Redesigning a nanobody against a TIGR04073 family protein

A methionine, with its long, pliable side chain, sits among the greasy helical residues of this binding site, alongside a few charges and a loop. The target is an exosortase system-associated protein of the TIGR04073 family from Methylococcaceae, or possibly one domain of it. Nothing here has been measured: all structures and effects on binding are computed.

Target: MKQFRTLTLATAFALMTLASGAQADSAQKFGRGLAGMTCGVLELPGNIVKETRAKGPIGIPVGLALGVGMIVTRELVGVYEFLTAPFPVPPGFRPILSPEYPWDYFK

Starting nanobody: QVQLQESGGGLVQAGGSLRLSCAASGSSIINYLLGWYRQAPGKQRELVAVIHKTTGFYADSVKGRFTISRDNAKNTVYLQMDSLRPEDTAVYYCNAEHVPRGEDDYWGQGTQVTVSS

Folding the sequences together gives this model.
Amino acid sequence: MKQFRTLTLATAFALMTLASGAQADSAQKFGRGLAGMTCGVLELPGNIVKETRAKGPIGIPVGLALGVGMIVTRELVGVYEFLTAPFPVPPGFRPILSPEYPWDYFK
Amino acid sequence: QVQLQESGGGLVQAGGSLRLSCAASGSSIINYLLGWYRQAPGKQRELVAVIHKTTGFYADSVKGRFTISRDNAKNTVYLQMDSLRPEDTAVYYCNAEHVPRGEDDYWGQGTQVTVSS
């Protein structure tokens, strides 16, 4: 009884660890897709911050113009990553956008 | 990968005009934020103008005198510089930034503009 339960648990744990790499990458893509879909509006203040840091005060209107377009882009890519999360497209489950998450502009 | 090559710099008298060109190769510039920067000796590099799609944004020091434009078919960005002043003397650099990925920031080698009085 104890040996059979121990072997069963060890076998299940080993199988879960062997599969976890691909599942972890897929889960990350799923979470990234959700973040883009739910927080895509952060692209506006995020691009203003990014461009102002890079270009000074002229970065404010530049960041505004870029941010409006990037809200749409982040939302569309978020839907793509959410719906295609089980698949390695692009290869390696790589992010399509930079920064990877909308809140990374503020770090 | 984008490679940028500036041209059109030179010596001009104050009040004169120059047109700088920046030809891109390797990929289309259509999705890039394009700009011109300048650096005078002993000063920090400063932004002169940026173009997003068809809308130009200008530093206050050049507003009304310089015009940035792009020709996507020729894969080229231009800076028309009118009413040049001696303080416009600098090396002018072309810059391209890939907006959706944000990690591709390309620079040209620069072209010298000298404005004599």

Numbering runs sequentially along each chain and follows no antibody scheme. Initially, binder L33, L47, V50, H52, F57 and V99 rest on target K55, I58, P61, V62, A65, L66 and M70. Binder E97 pairs with target K50 and K55, while binder P100 and R101 hydrogen-bond to target S98. Each variant is built on the best design so far, the incumbent, and compared with it.

1. What do R101->V and G102->D do in CDR3? They leave predicted binding about level, and the incumbent stays. The arginine's backbone hydrogen bond to target S98 gives way to a valine that only brushes target I96 and S98. The aspartate grazes S98, where glycine had no lasting contact. The lost bond seems dispensable here, or is compensated.

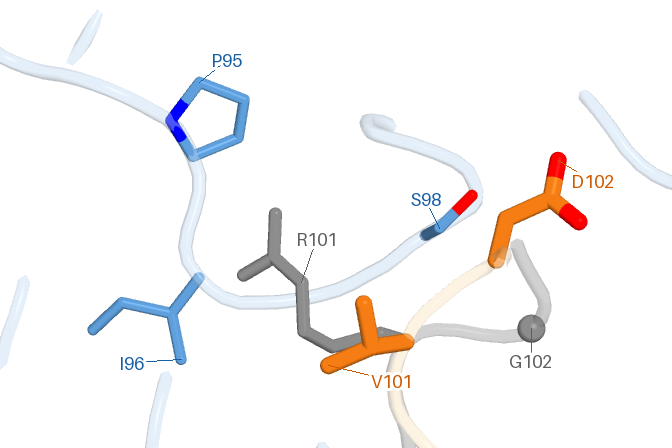
R101->V and G102->D near target P95, I96 and S98, with old side chains gray, new ones orange and target residues blue. The close-ups each come from a single predicted structure, whose polar contacts are dashed; the text follows the consensus of the predictions, so the two can differ.

2. How do F57->L in CDR2 and V99->T in CDR3 compare? The computed effect is neutral, so neither is kept. Leucine retains target I58 but loses the ring's reach to P61 and V62, and threonine retains target L66 but loses M70. Binder L33 and H52 also shed packing. New hydrogen bonds, from binder Y37 to target K55 and binder R101 to target N47, may offset these losses.

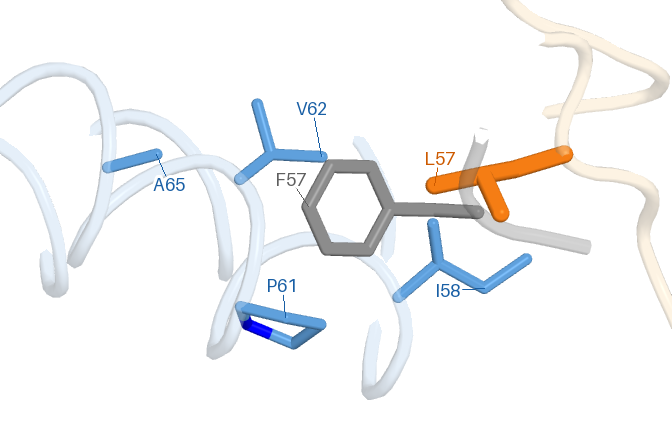
F57->L beside target I58, P61, V62 and A65.

3. What follows from H98->D and G102->P in CDR3? The pair is predicted to strengthen binding and becomes the incumbent. Binder position 98 has no stable contact either way, but proline packs against target K50 and S98, which glycine did not. Binder R101 trades its bond to target S98 for one to the backbone of target P95. Proline may also stiffen the loop, though its contribution is not isolated.

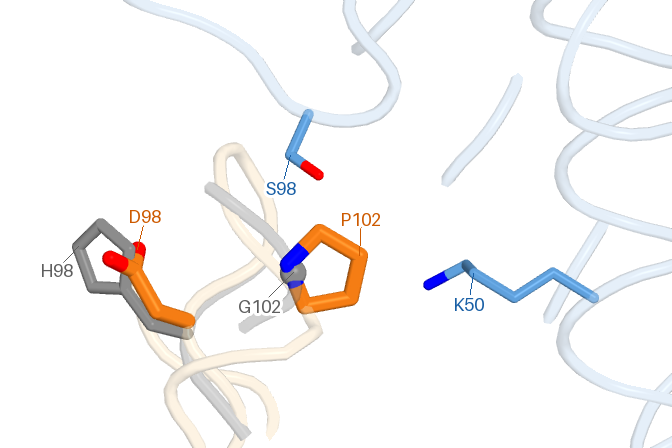
G102->P and H98->D, with target K50 and S98.

4. Do K53->T and T55->L in CDR2 make a difference? Predicted binding hardly moves, and the incumbent stands. Binder position 53 stays clear of the target, while the longer leucine just reaches target A65. So light a touch is consistent with little change.

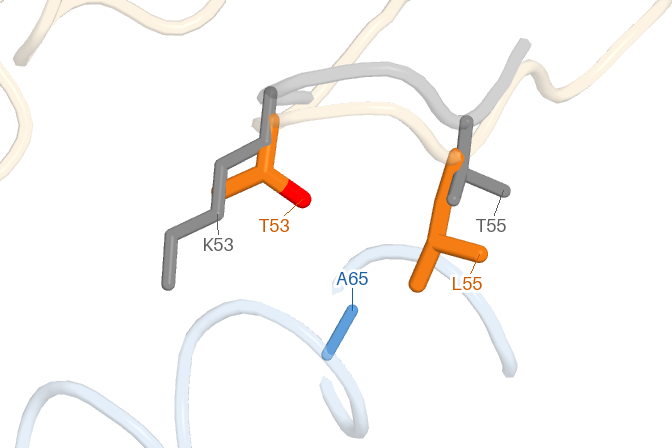
T55->L and K53->T, with target A65.

5. What if T55->L is paired with D105->N in CDR3? This combination is computed to be favorable, and both are carried forward. Leucine again skims target A65, binder position 105 makes no lasting contact before or after, and binder E97 loses its salt bridge to target K55. The contacts do not explain the gain. Removing a negative charge may help, or K53->T may have masked a benefit in variant 4.

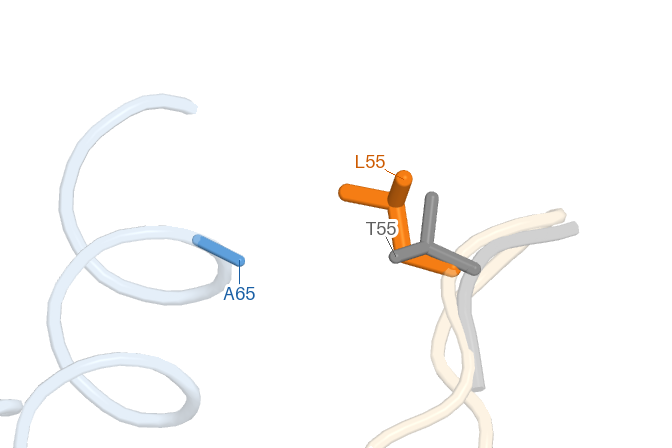
T55->L beside target A65.

6. How does the binder respond to L33->N in CDR1 and E103->Y in CDR3? They are predicted to weaken binding greatly and are dropped. No reliable bound arrangement emerges, so only the old contacts offer clues. Leucine lay against target V62 and L66, a surface ill suited to a polar amide, and glutamate hydrogen-bonded to target S98. Either change could be responsible.

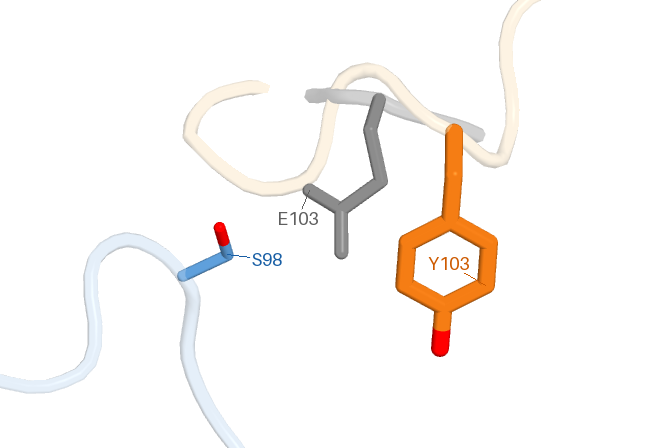
E103->Y near target S98, with the variant overlaid on the earlier design's pose.

7. What about V50->S and F57->W, both in CDR2? The variant is computed to be strongly unfavorable and is set aside, its placement uncertain. In the incumbent, valine touches target V62, and phenylalanine covers target I58, P61 and V62. Serine offers less nonpolar surface, and tryptophan may be too broad for that space.

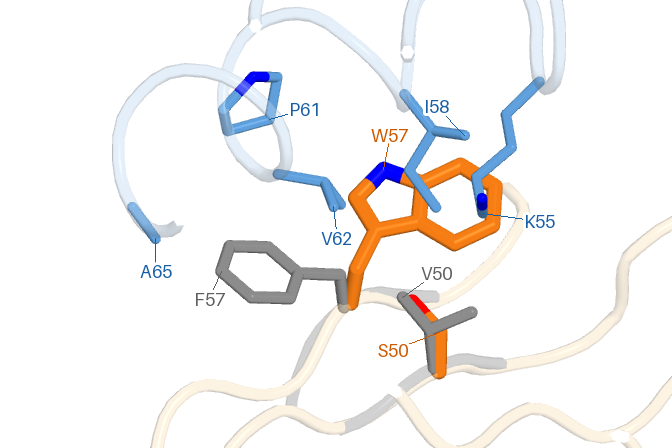
F57->W and V50->S overlaid on the earlier pose, with target K55, I58, P61, V62 and A65.

8. Where do E97->K and P100->Q in CDR3 lead? Predicted binding weakens sharply, no dependable complex results, and the incumbent remains. Glutamate formed a salt bridge with target K50, though it also sat near the like-charged target E51. Lysine would face target K50 and K55 with their own charge. Glutamine may meanwhile loosen the loop where proline's backbone bonded to that of target S98.

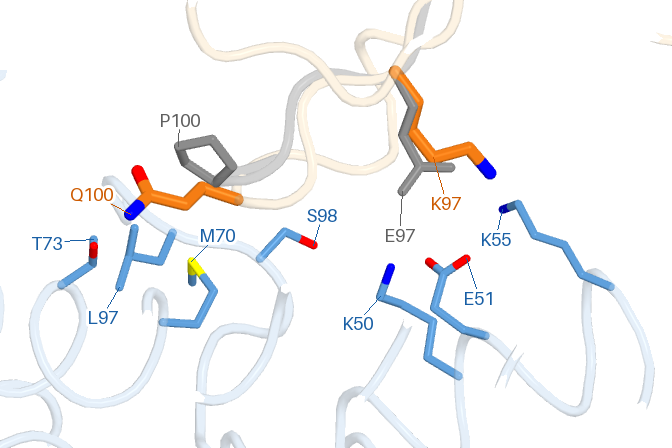
E97->K and P100->Q overlaid on the earlier pose, with target K50, E51, K55, M70, L97 and S98.

9. What comes of L55->F in CDR2 with V99->D and R101->W in CDR3? Together they are computed to be highly unfavorable and are discarded, with no trustworthy model of the complex. Leucine only skimmed target A65, but valine packed on target L66 and M70, where burying a charge would probably be costly. Tryptophan also replaces an arginine that by now bonds to the backbone of target P95 and I96.

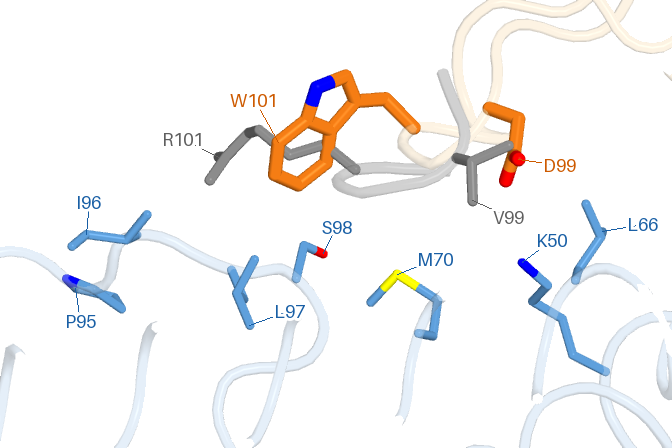
R101->W and V99->D, with target K50, L66, M70, P95, I96 and S98.

10. How do L33->I in CDR1 and R101->T in CDR3 fare? They are predicted to weaken binding substantially, so the incumbent holds. Isoleucine, branching closer to the backbone, keeps target L66 but misses V62. Threonine gives up the bonds to target P95 and I96 and merely grazes S98. Binder V50 and E97 regain target K55, evidently without compensating. Arginine may matter more than in variant 1, now that it has different partners.

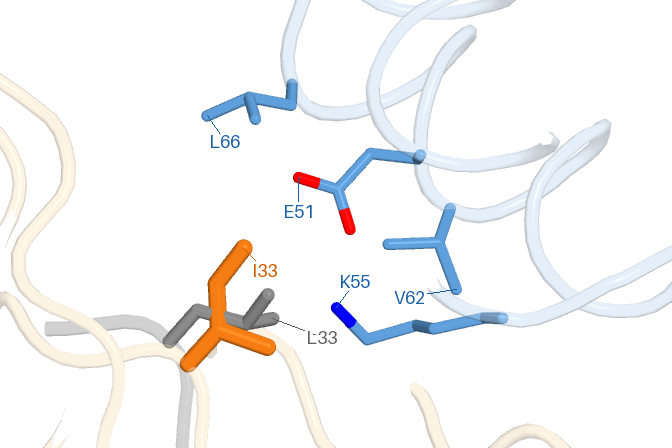
L33->I beside target E51, K55, V62 and L66.

11. What is the effect of L33->F, F57->M and P102->D, one in each CDR? The computed result is very unfavorable, the binder cannot be placed with confidence, and none is retained. The old leucine and phenylalanine flanked target V62, and proline lay on target K50 and S98. A bulkier ring at binder position 33, a flexible chain at 57 or the loss of proline could each disturb the fit.

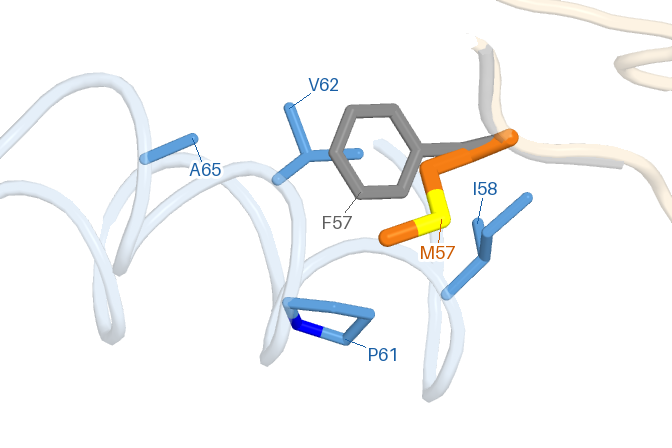
F57->M overlaid on the earlier pose, with target I58, P61, V62 and A65.

12. What happens with L55->G in CDR2 plus V99->I and D104->L in CDR3? A large weakening of binding is predicted, and the incumbent is unchanged. Isoleucine covers target L66 and M70 as valine did, binder position 104 stays off the target, and glycine gives up the light touch on target A65. Binder V50 and E97 again pick up target K55. These modest shifts do not account for the drop, though glycine might make CDR2 too flexible.

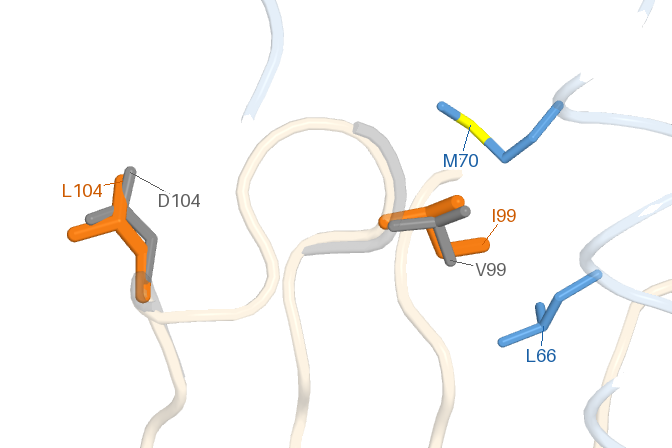
V99->I and D104->L, with target L66 and M70.

13. And if V99->I and D104->L come with D98->H, all in CDR3? This set is predicted to strengthen binding and takes over as incumbent. Isoleucine again lies on target L66 and M70, binder positions 98 and 104 form no lasting contacts, and binder V50 gains packing on target K55. A larger nonpolar side chain and less negative charge are both plausible benefits. The contrast with variant 12 suggests that keeping L55, restoring H98, or both matter.

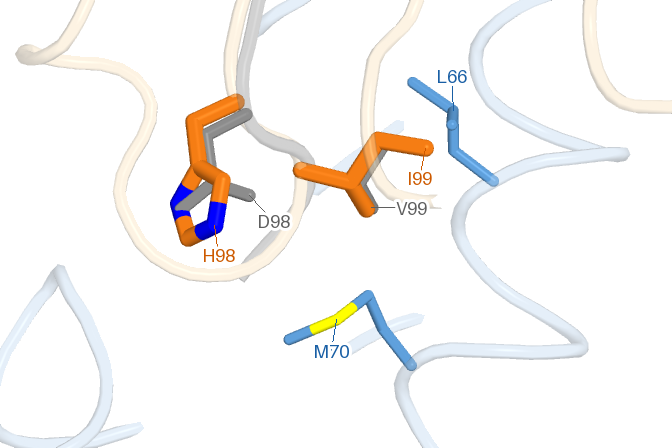
V99->I and D98->H, with target L66 and M70.

14. What do H52->D and L55->T in CDR2 do alongside P102->G in CDR3? They are computed to be markedly unfavorable and are not adopted. Histidine packed on target A65 and L66, which the shorter, charged aspartate scarcely reaches. Threonine loses A65, and glycine only brushes target K50 and S98, where proline packed. Binder V50 leaves target K55 as binder E97 regains it. Thinner packing overall probably explains the result.

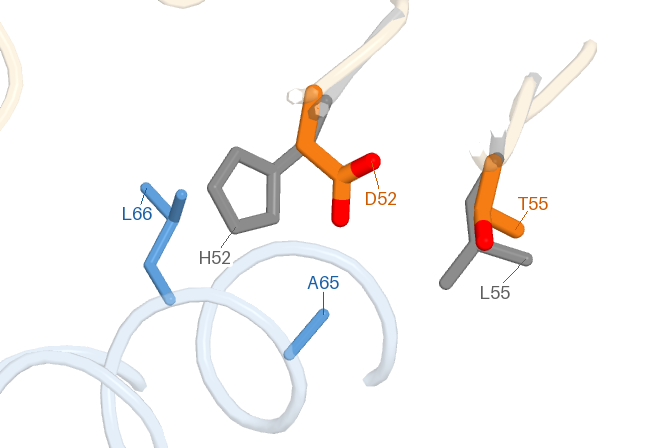
H52->D and L55->T beside target A65 and L66.

15. How does CDR3 take P100->V and R101->Y? Predicted binding becomes much weaker, leaving the incumbent in place. Valine loses proline's backbone bond to target S98, making only glancing contacts. Tyrosine keeps a bond to target I96 and packs on I96 and L97, but loses P95. Although binder E97 recovers target K55, binder L33, I99 and P102 part from target L66, M70 and K50, respectively, suggesting that the disturbance spreads.

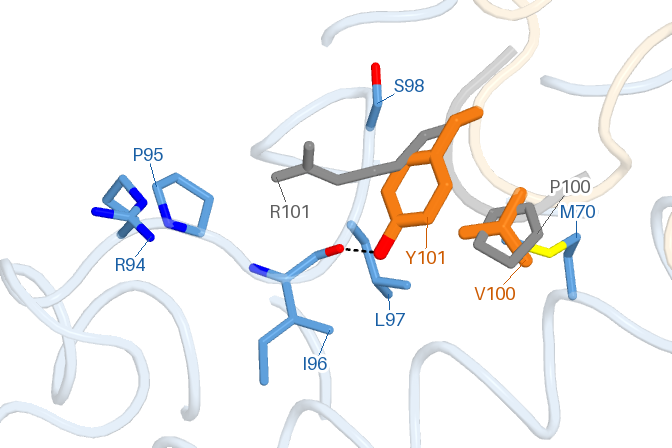
R101->Y and P100->V, with target M70, P95, I96, L97 and S98.

16. What results from V50->W in CDR2 and P102->Y in CDR3? The pair is computed to be deeply unfavorable and is left behind, with no credible bound structure. Valine packed on target K55, and proline on target K50 and S98. Large aromatic rings may crowd places that compact side chains filled.

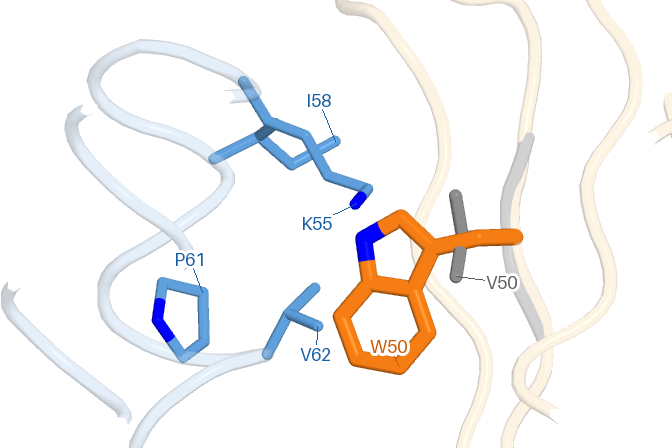
V50->W overlaid on the earlier pose, with target K55, I58, P61 and V62.

17. Do A59->P in CDR2 and E97->D in CDR3 change anything? They are predicted to weaken binding severely and are rejected, the binder's position again unresolved. Alanine only grazed target I58, but proline could distort the backbone there. Aspartate preserves the charge that paired with target K50, yet may be too short to reach it.

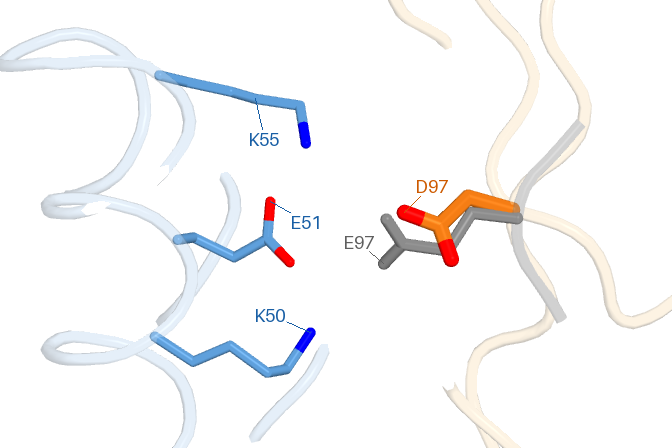
E97->D overlaid on the earlier pose, with target K50, E51 and K55.

18. What of L55->M in CDR2 and R101->L in CDR3? Their computed effect is strongly unfavorable, and the incumbent is retained. Methionine packs more fully on target A65 than leucine did. However, the new leucine at 101 forfeits arginine's bonds to target P95 and I96, just brushing I96 and S98, and binder P102 comes away from target K50 and S98. The loosened CDR3 is the likelier cause.

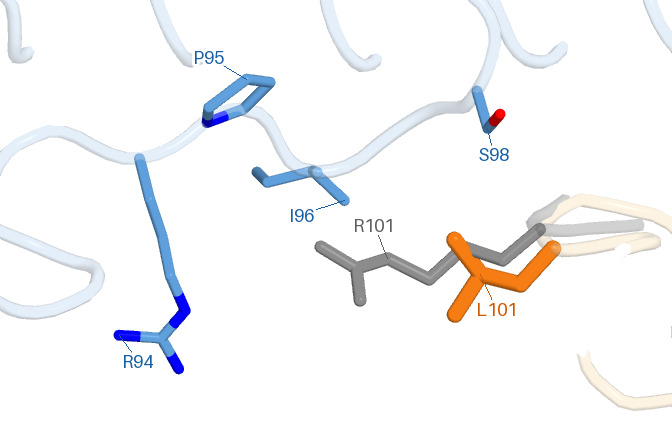
R101->L beside target R94, P95, I96 and S98.

19. How do Y58->R in CDR2 and P100->W and E103->Y in CDR3 play out? Binding is predicted to weaken considerably, so none is kept. Binder position 58 grazes target I58 with either side chain. Tryptophan loses the backbone bond to target S98 and only skims M70, while tyrosine at 103 replaces a hydrogen bond to S98 with packing. Binder L33, I99 and R101 lose target L66, M70 and P95, respectively, perhaps because the added bulk shifts the loop.

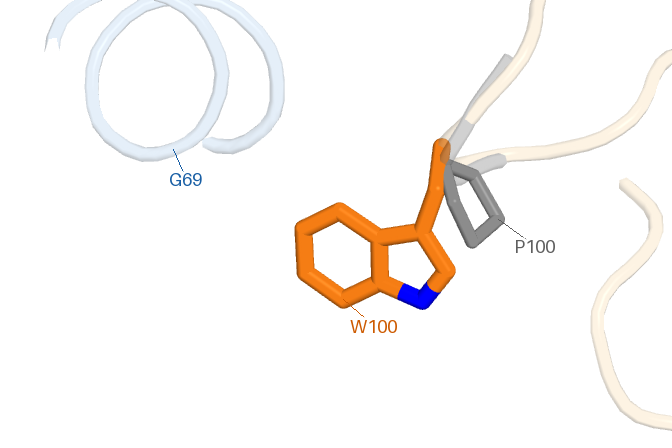
P100->W near target G69, with the old binder overlaid on the new pose.

The best design overall is variant 13, whose interface is confidently modelled and whose predicted binding is much stronger than that of the start. It carries T55->L, V99->I, G102->P, D104->L and D105->N, with position 98 back to histidine.

Final nanobody: QVQLQESGGGLVQAGGSLRLSCAASGSSIINYLLGWYRQAPGKQRELVAVIHKTLGFYADSVKGRFTISRDNAKNTVYLQMDSLRPEDTAVYYCNAEHIPRPELNYWGQGTQVTVSS

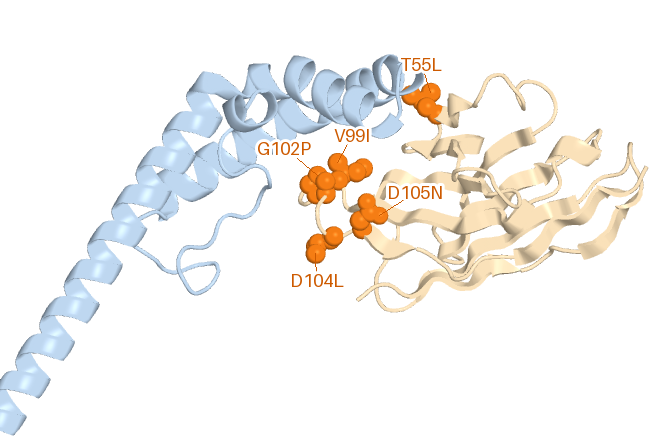
The final complex, with the target pale blue, the binder pale orange and side chains that differ from the start as orange spheres.

What does this target want from a binder? Since substitutions always came in groups, individual preferences are inferences. On the helical surface, the predictions favor well-fitted, largely nonpolar cover: binder L33 on target V62 and L66, binder L47 on target K55 and I58, a compact V50 by target K55, H52 on target A65 and L66, and I99 on target L66 and M70. Binder F57 spans target I58, P61 and V62, although leucine there and threonine at 99 were tolerated together early on. Leucine at binder position 55 is worth keeping despite its slight contact.

At the charged edge, the predictions favor glutamate at binder position 97 facing target K50, while an extra bridge to target K55 appears unnecessary. Along the target's loop, they favor prolines at binder positions 100 and 102, arginine at 101 bonding to the backbone of target P95 and I96, and E103 bonding to target S98. Uncharged residues at binder positions 104 and 105 accompany gains without steady contact. The changes to avoid are charges against the nonpolar patch, a reversed or shortened side chain at binder position 97, bulky rings in place of compact packing residues, and the loss of R101 once both prolines are in place.